# Recognition of ParE by a nanobody

The starting design was a nanobody (VHH) of 119 residues, modelled against the bacterial plasmid stabilization protein ParE. Residues are numbered sequentially along each chain, not by an antibody scheme.

Target: MAHIKLTRRANLDLVAIYDYSTEQWGEHVADEYINGLQNVLLLLQDNPKLLTYNPTISSRFQCFRHQKHWLICETIGDVIIVLTVLHTSMNLLENLKKYEPSLEQEAETLYKRLKN

Starting nanobody: QVQLVESGGGLVQAGGSLRLSCAASGSIGRFNRMGWYRQAPGKQRELVAAIGIAGSTEYADSVKGRFTISRDNAKNTVYLQMNSLKPGDTAVYYCNLVGFIDYSLYRYWGQGTQVTVSS

Computed backbone of the complex, before any changes:
Amino acid sequence: MAHIKLTRRANLDLVAIYDYSTEQWGEHVADEYINGLQNVLLLLQDNPKLLTYNPTISSRFQCFRHQKHWLICETIGDVIIVLTVLHTSMNLLENLKKYEPSLEQEAETLYKRLKN
Amino acid sequence: QVQLVESGGGLVQAGGSLRLSCAASGSIGRFNRMGWYRQAPGKQRELVAAIGIAGSTEYADSVKGRFTISRDNAKNTVYLQMNSLKPGDTAVYYCNLVGFIDYSLYRYWGQGTQVTVSS
């Protein structure tokens, strides 16, 4: 069983998705989306090998799709770190290459805090 | 840390009703989801019903139309109204909480409450 940890960036992404969905479609729809995301995270926690690389998204980070978003992750030991949550309509390859150094630093920092 | 306190289980005849309750104490975070799983002897634990913070629900196909999940956010309490009970509903029912605490995904379980449906 893996442990799921969100970076501060990933947490802010979830809040933004929830708030946008609430504004567009109401709290019930936003709630359903977050419930579905939690189900995906629980699935990954129980089955970490489902988290794989997709070269069309990133050659550096692991990815998993939930509806209209990609979970961008890195596994360090028994911890799956959710780095960011990005909409499928974005140019993911270019955006992830641009942000790669900061995402790597965020994951390292979080992992060190977990080990201490 | 979270504690889940369950109540409401028992013995009931087929066709009868029971209402389960589960109160969560401690810090449960924002995007939390509460629900019920059940486990019969020799079977895997399975989802029965879950409900999100804004009332969005999920039900197992086997209980749709007979069971209703609800929650009281002021009390951090989830309820399962079980109607038209069948012997196949006999199981230990576990309260479940999934949420984010300090940016970590957590899953908590209650101790379980026995539901027995006699034919």

The nanobody used all three complementarity-determining regions (CDRs). In CDR1, F31 rested against the target's helical V15, Y18 and I34, while R30 formed a salt bridge with target D19. The CDR2 backbone, from I53 to S56, hydrogen-bonded to target D31. In CDR3, Y103 and L105 paired backbone to backbone with the target strand at L6 and I4, respectively.

Every structure and every effect on binding described here came from a prediction model and its scoring of the interface, not from experiment.

## 1. S56T and S104K

Binder S56 lay against target D31 and E32, and binder S104 hydrogen-bonded to target K5. With both replaced, the design was a poorer predicted binder than the start. T56 added hydrogen bonds to target H28, but K104 traded the bond to K5 for an approach between positive charges. Binder R107 also lost its salt bridge to target D46. Repulsion was a plausible cause, although neither substitution was isolated.

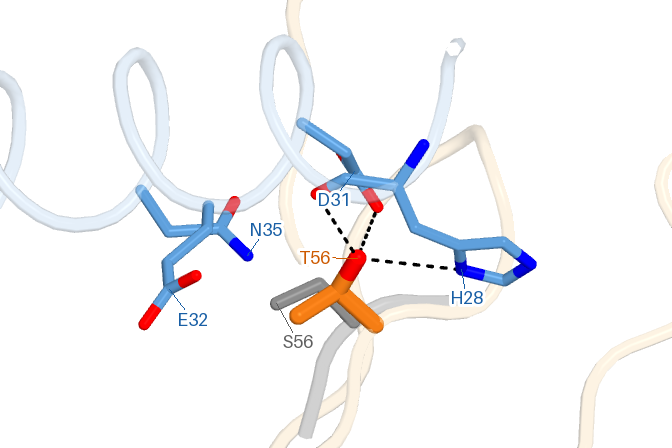
S56T beside target H28, D31, E32 and N35, with the old side chain gray, the new one orange and the target's residues blue. Each close-up shows one of several predicted models, with close polar atoms joined by dashes; the discussion ignores those that don't recur across predictions.

## 2. S104T

The serine bonded to target K5 became threonine. This design was superior by the score and became the running best. T104 retained the hydrogen bond and the contact with K5. Its β-branched side chain may have favored strand geometry, but the contacts themselves did not explain the gain.

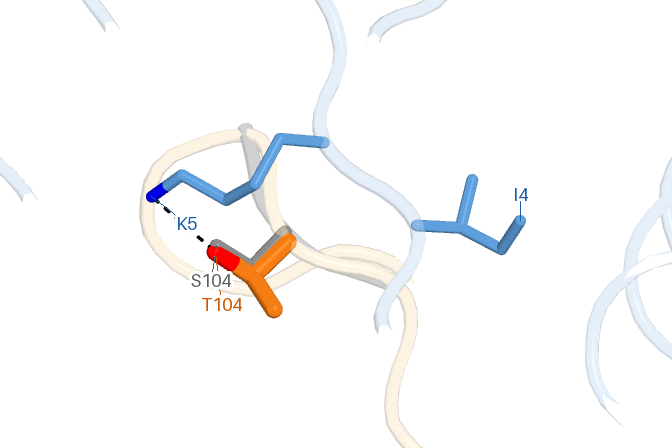
S104T with target I4 and K5.

## 3. R33I, S56A and F100I

In the running best, binder R33 touched target N35 and hydrogen-bonded to N39. Binder S56 bonded to D31 and N35, and F100 met L6, Q38 and L41. The triple substitution gave a better predicted binder and was carried forward.

I33 lay against N35 and Q38, A56 kept the backbone bond to D31, and I100 retained only L6. Elsewhere, binder I53 reached target Y18 and R30 reached V15, while F31 lost a backbone bond to Q38. Compact nonpolar side chains may have let the loops settle more closely, though no single substitution could be credited.

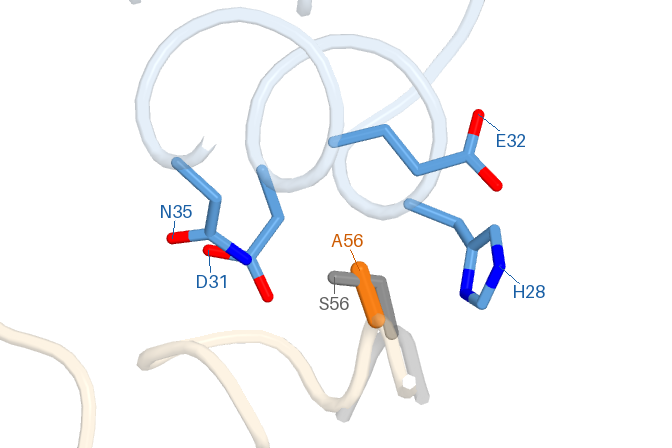
S56A with target H28, D31, E32 and N35.

## 4. I33S and G52Q

Binder I33 covered target N35 and Q38, whereas G52 only grazed D31 and N35. Predicted binding fell far below that of the running best. Q52 hydrogen-bonded to N35, but S33 scarcely reached the target, and binder I53 lost both its Y18 contact and its backbone bond to D31. The glutamine may have crowded CDR2 while the serine left surface uncovered.

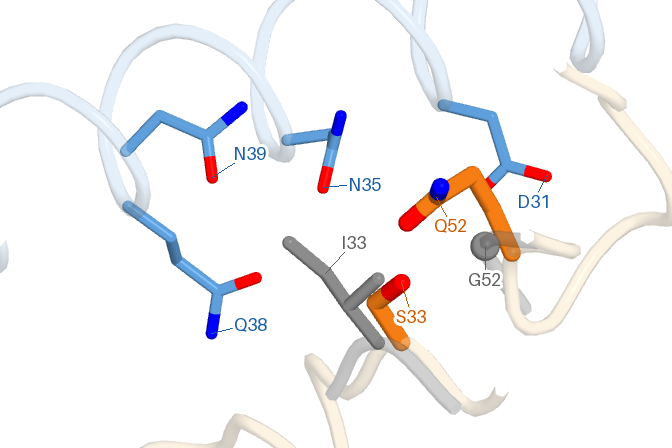
G52Q and I33S with target D31, N35, Q38 and N39.

## 5. I33L, I53V and V98A

These substitutions altered the binder residues touching target N35 and Q38 (I33), Y18 (I53) and L42 (V98). By the score, the design was inferior. A98 still met L42, but L33 missed Q38 and V53 missed Y18. Nonpolar character was conserved throughout, suggesting that shape and reach mattered too.

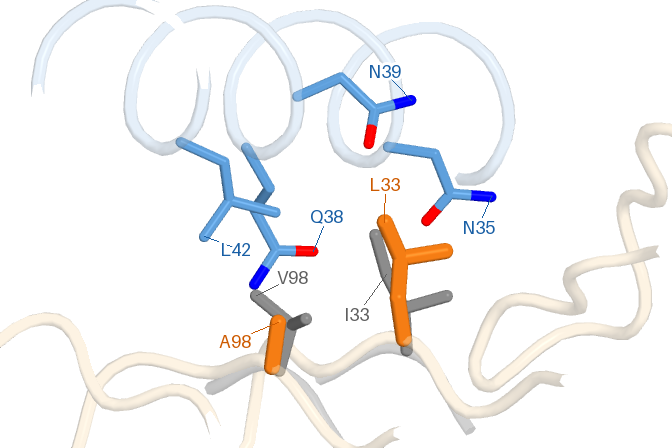
I33L and V98A with target N35, Q38, N39 and L42.

## 6. A54G

The binder's A54 sat against target E27 and D31. Removing its methyl group made a poorer predicted binder. The backbone bond to D31 survived, but the packing disappeared, as did the contact between neighboring I53 and target Y18. Glycine probably both emptied a small space and loosened the loop.

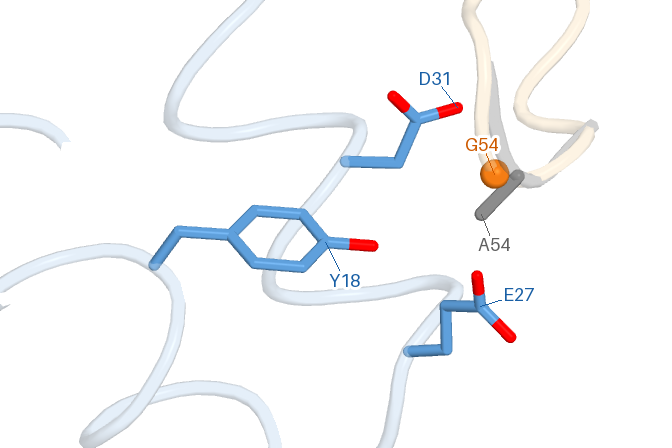
A54G with target Y18, E27 and D31.

## 7. I53L and E58D

Binder I53 leaned on target Y18, and E58 lay at the fringe, brushing target N39. The pair of substitutions proved inferior by the score. L53 kept the backbone bond to D31 but lost Y18, and D58 had no persistent partner. As with valine, the loss suggested that isoleucine's shape suited position 53, though neither replacement was tested alone.

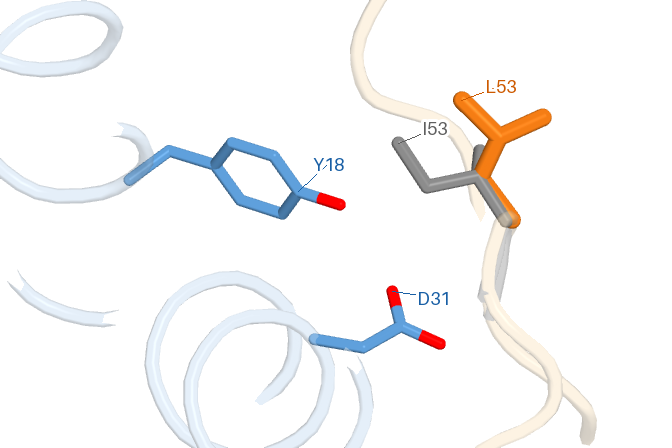
I53L with target Y18 and D31.

## 8. R30H and F31H

Binder R30 paired with target D19 and touched V15, while F31 nestled among L14, V15, Y18 and I34. Histidine at both positions yielded a poorer predicted binder. H30 made no lasting contact, and H31 lost L14 and V15 despite gaining a backbone bond to Q38. Shorter than arginine and usually neutral, histidine was probably a weak partner for D19, and its polar ring a weak match for the hydrophobic patch.

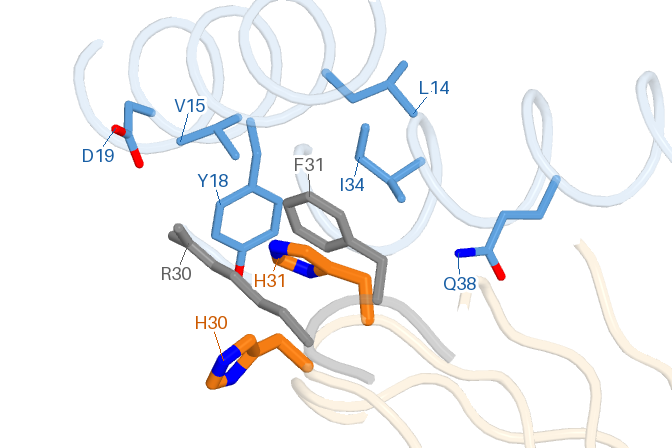
F31H and R30H with target L14, V15, Y18, D19, I34 and Q38.

## 9. F31W, A54N and R107M

Binder F31 occupied that same patch, A54 touched target E27 and D31, and R107 lay along target L42. The resulting design was far inferior by the score. Each new residue preserved its predecessor's contacts, and N54 added a hydrogen bond to Y18. However, binder R30, I33 and I53 lost touch with target V15, Q38 and Y18, respectively. Extra bulk may have displaced these neighbors, but the size of the drop was not readily explained.

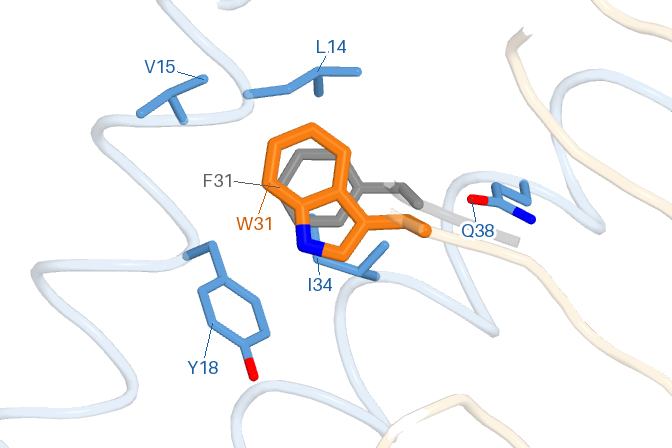
F31W with target L14, V15, Y18, I34 and Q38.

## 10. V98W

Binder V98, which touched target L42, was enlarged to tryptophan. The design was a poorer predicted binder, even though W98 also reached Q38 and N39, and binder I100 gained contacts with Q38 and L41. The contacts did not account for this result; strain, or covering polar amides with a large ring, might have offset them.

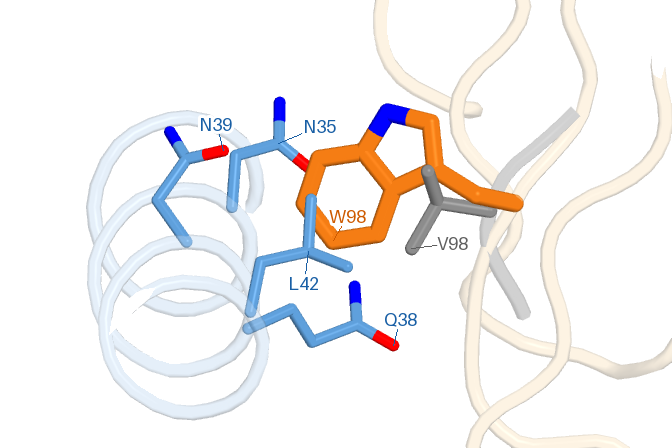
V98W with target N35, Q38, N39 and L42.

## 11. T104S

Binder T104, hydrogen-bonded to target K5, was returned to serine. The score was essentially unchanged, and the running best kept threonine. S104 made the same bond, so either small hydroxyl residue apparently served, and threonine's earlier advantage was not evident in this background.

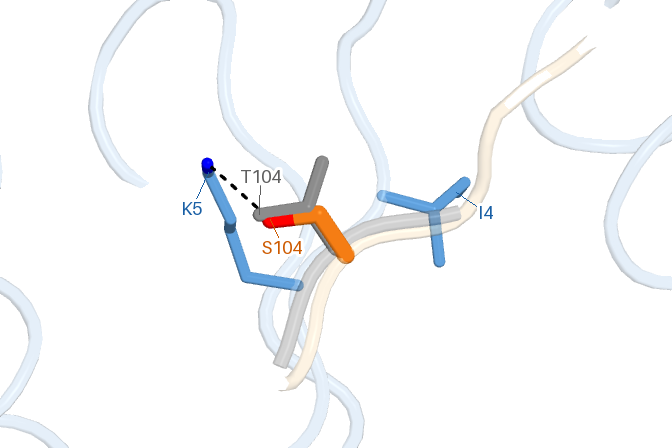
T104S with target I4 and K5.

## 12. G55I

Binder G55 engaged target D31 through its backbone. Isoleucine here produced a much poorer predicted binder. The bond persisted and I55 reached target H28, but adjacent A54 lost E27. The loop may have needed a backbone conformation easy for glycine and costly for a β-branched residue.

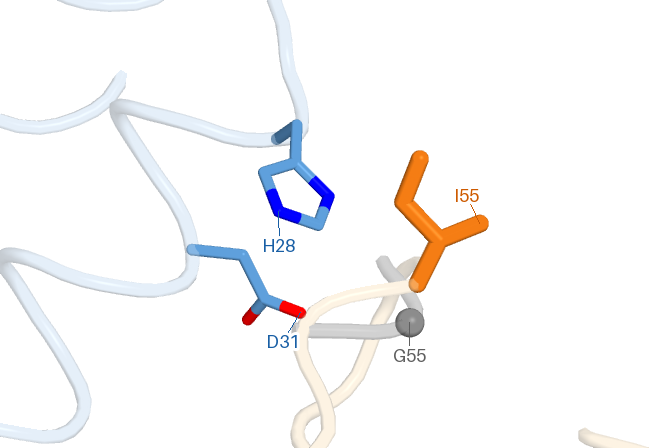
G55I with target H28 and D31.

## 13. I33T, G52H and L105Y

Binder I33 touched target N35 and Q38, and G52 skimmed D31 and N35. L105 paired with the target strand and set its side chain among I4, L41 and L42. This combination was far inferior by the score. The model could not place the nanobody reliably, so no new contacts could be read. Crowding at 52 or 105 was conceivable, but the cause remained unresolved.

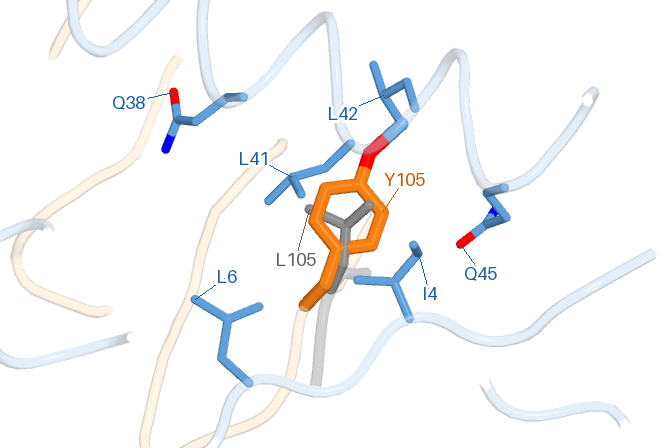
L105Y with target I4, L6, Q38, L41, L42 and Q45.

## 14. F31L

Leucine replaced the binder's phenylalanine among target L14, V15, Y18 and I34. A poorer predicted binder resulted. Like histidine, L31 held Y18 and I34 and gained a backbone bond to Q38, but lost L14 and V15. Leucine seemed too small to span the patch, while tryptophan had spanned it in a design that lost neighboring contacts.

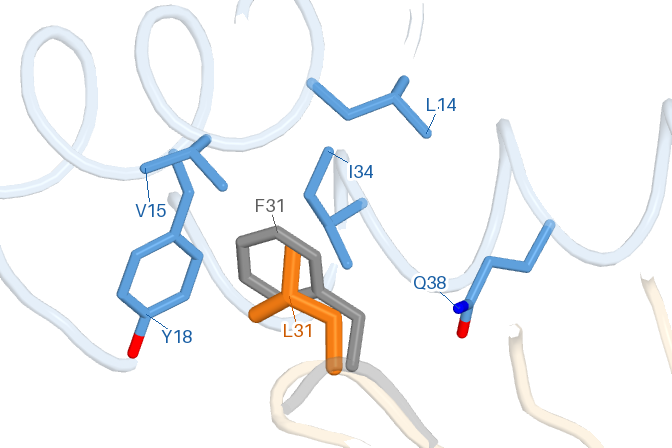
F31L with target L14, V15, Y18, I34 and Q38.

## 15. E58K and Y106R

Binder E58 made only glancing contact with target N39, and Y106 had no regular partner. This design was superior by the score and became the running best. K58 made no consistent contact, and R106 came near the like-charged target K5. The gains lay elsewhere: binder D102 formed a salt bridge with target R113, which Y103 also touched.

CDR3 may have shifted toward that helix, or added positive charge may have suited the target's acidic surface. The contributions of the two substitutions were not separated.

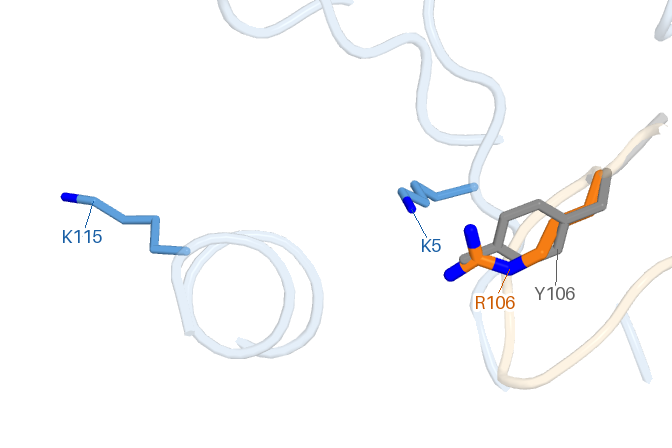
Y106R with target K5 and K115.

## 16. I33K

Binder I33, lying over target N35 and Q38, became lysine. The design was a poorer predicted binder and was not retained. K33 hydrogen-bonded to N39, as the original arginine had, but lost Q38. Serine and leucine had also missed Q38, suggesting that isoleucine's fit there was worth more than the polar bond.

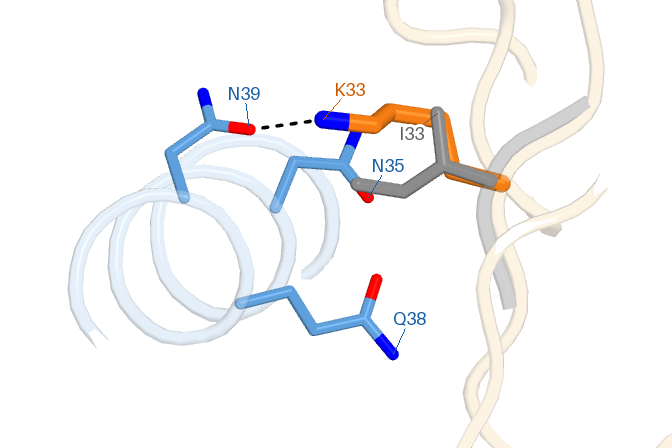
I33K with target N35, Q38 and N39.

## The final design

Design 15 was the best overall, carrying R33I, S56A, E58K, F100I, S104T and Y106R. It was a far better predicted binder than the start, and its interface was modelled with confidence.

Final nanobody: QVQLVESGGGLVQAGGSLRLSCAASGSIGRFNIMGWYRQAPGKQRELVAAIGIAGATKYADSVKGRFTISRDNAKNTVYLQMNSLKPGDTAVYYCNLVGIIDYTLRRYWGQGTQVTVSS

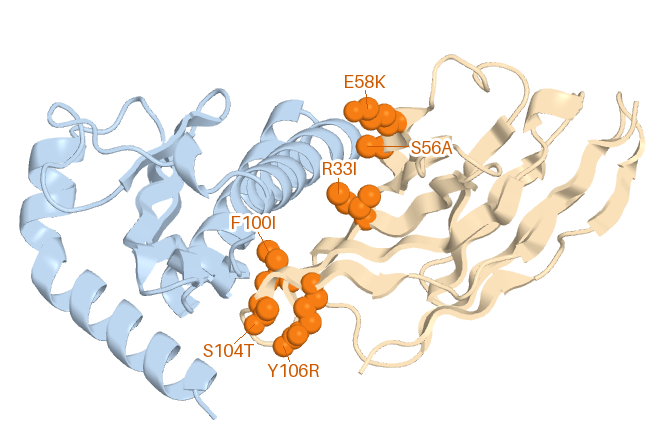
The final complex, with the target pale blue, the binder pale orange and side chains that differ from the start as orange spheres.

## What the target wants from a binder

In CDR1, the predictions favored phenylalanine at 31 for the target's L14, V15, Y18 and I34 patch, and isoleucine at 33 against N35 and Q38. Arginine at 30 supplied a partner for target D19.

In CDR2, they favored a compact loop presenting its backbone to target D31: isoleucine at 53 to reach Y18, alanine at 54, and glycine at 55. The best design also kept glycine at 52 and had alanine at 56.

In CDR3, the favored arrangement paired Y103 and L105 with the target strand and offered serine or threonine at 104 to target K5. Moderate aliphatic residues at 98, 100 and 105 met the target's exposed hydrophobic side chains, while D102 and Y103 engaged target R113.

The predictions argued against bulk at binder positions 55 and 98, lysine at 33, and trimming 31 or 54. Less certainly, because other substitutions accompanied them, they disfavored large residues at 52 and lysine at 104. Added hydrogen bonds or contacts did not by themselves improve predicted binding; the favored designs preserved the close fit of the loops.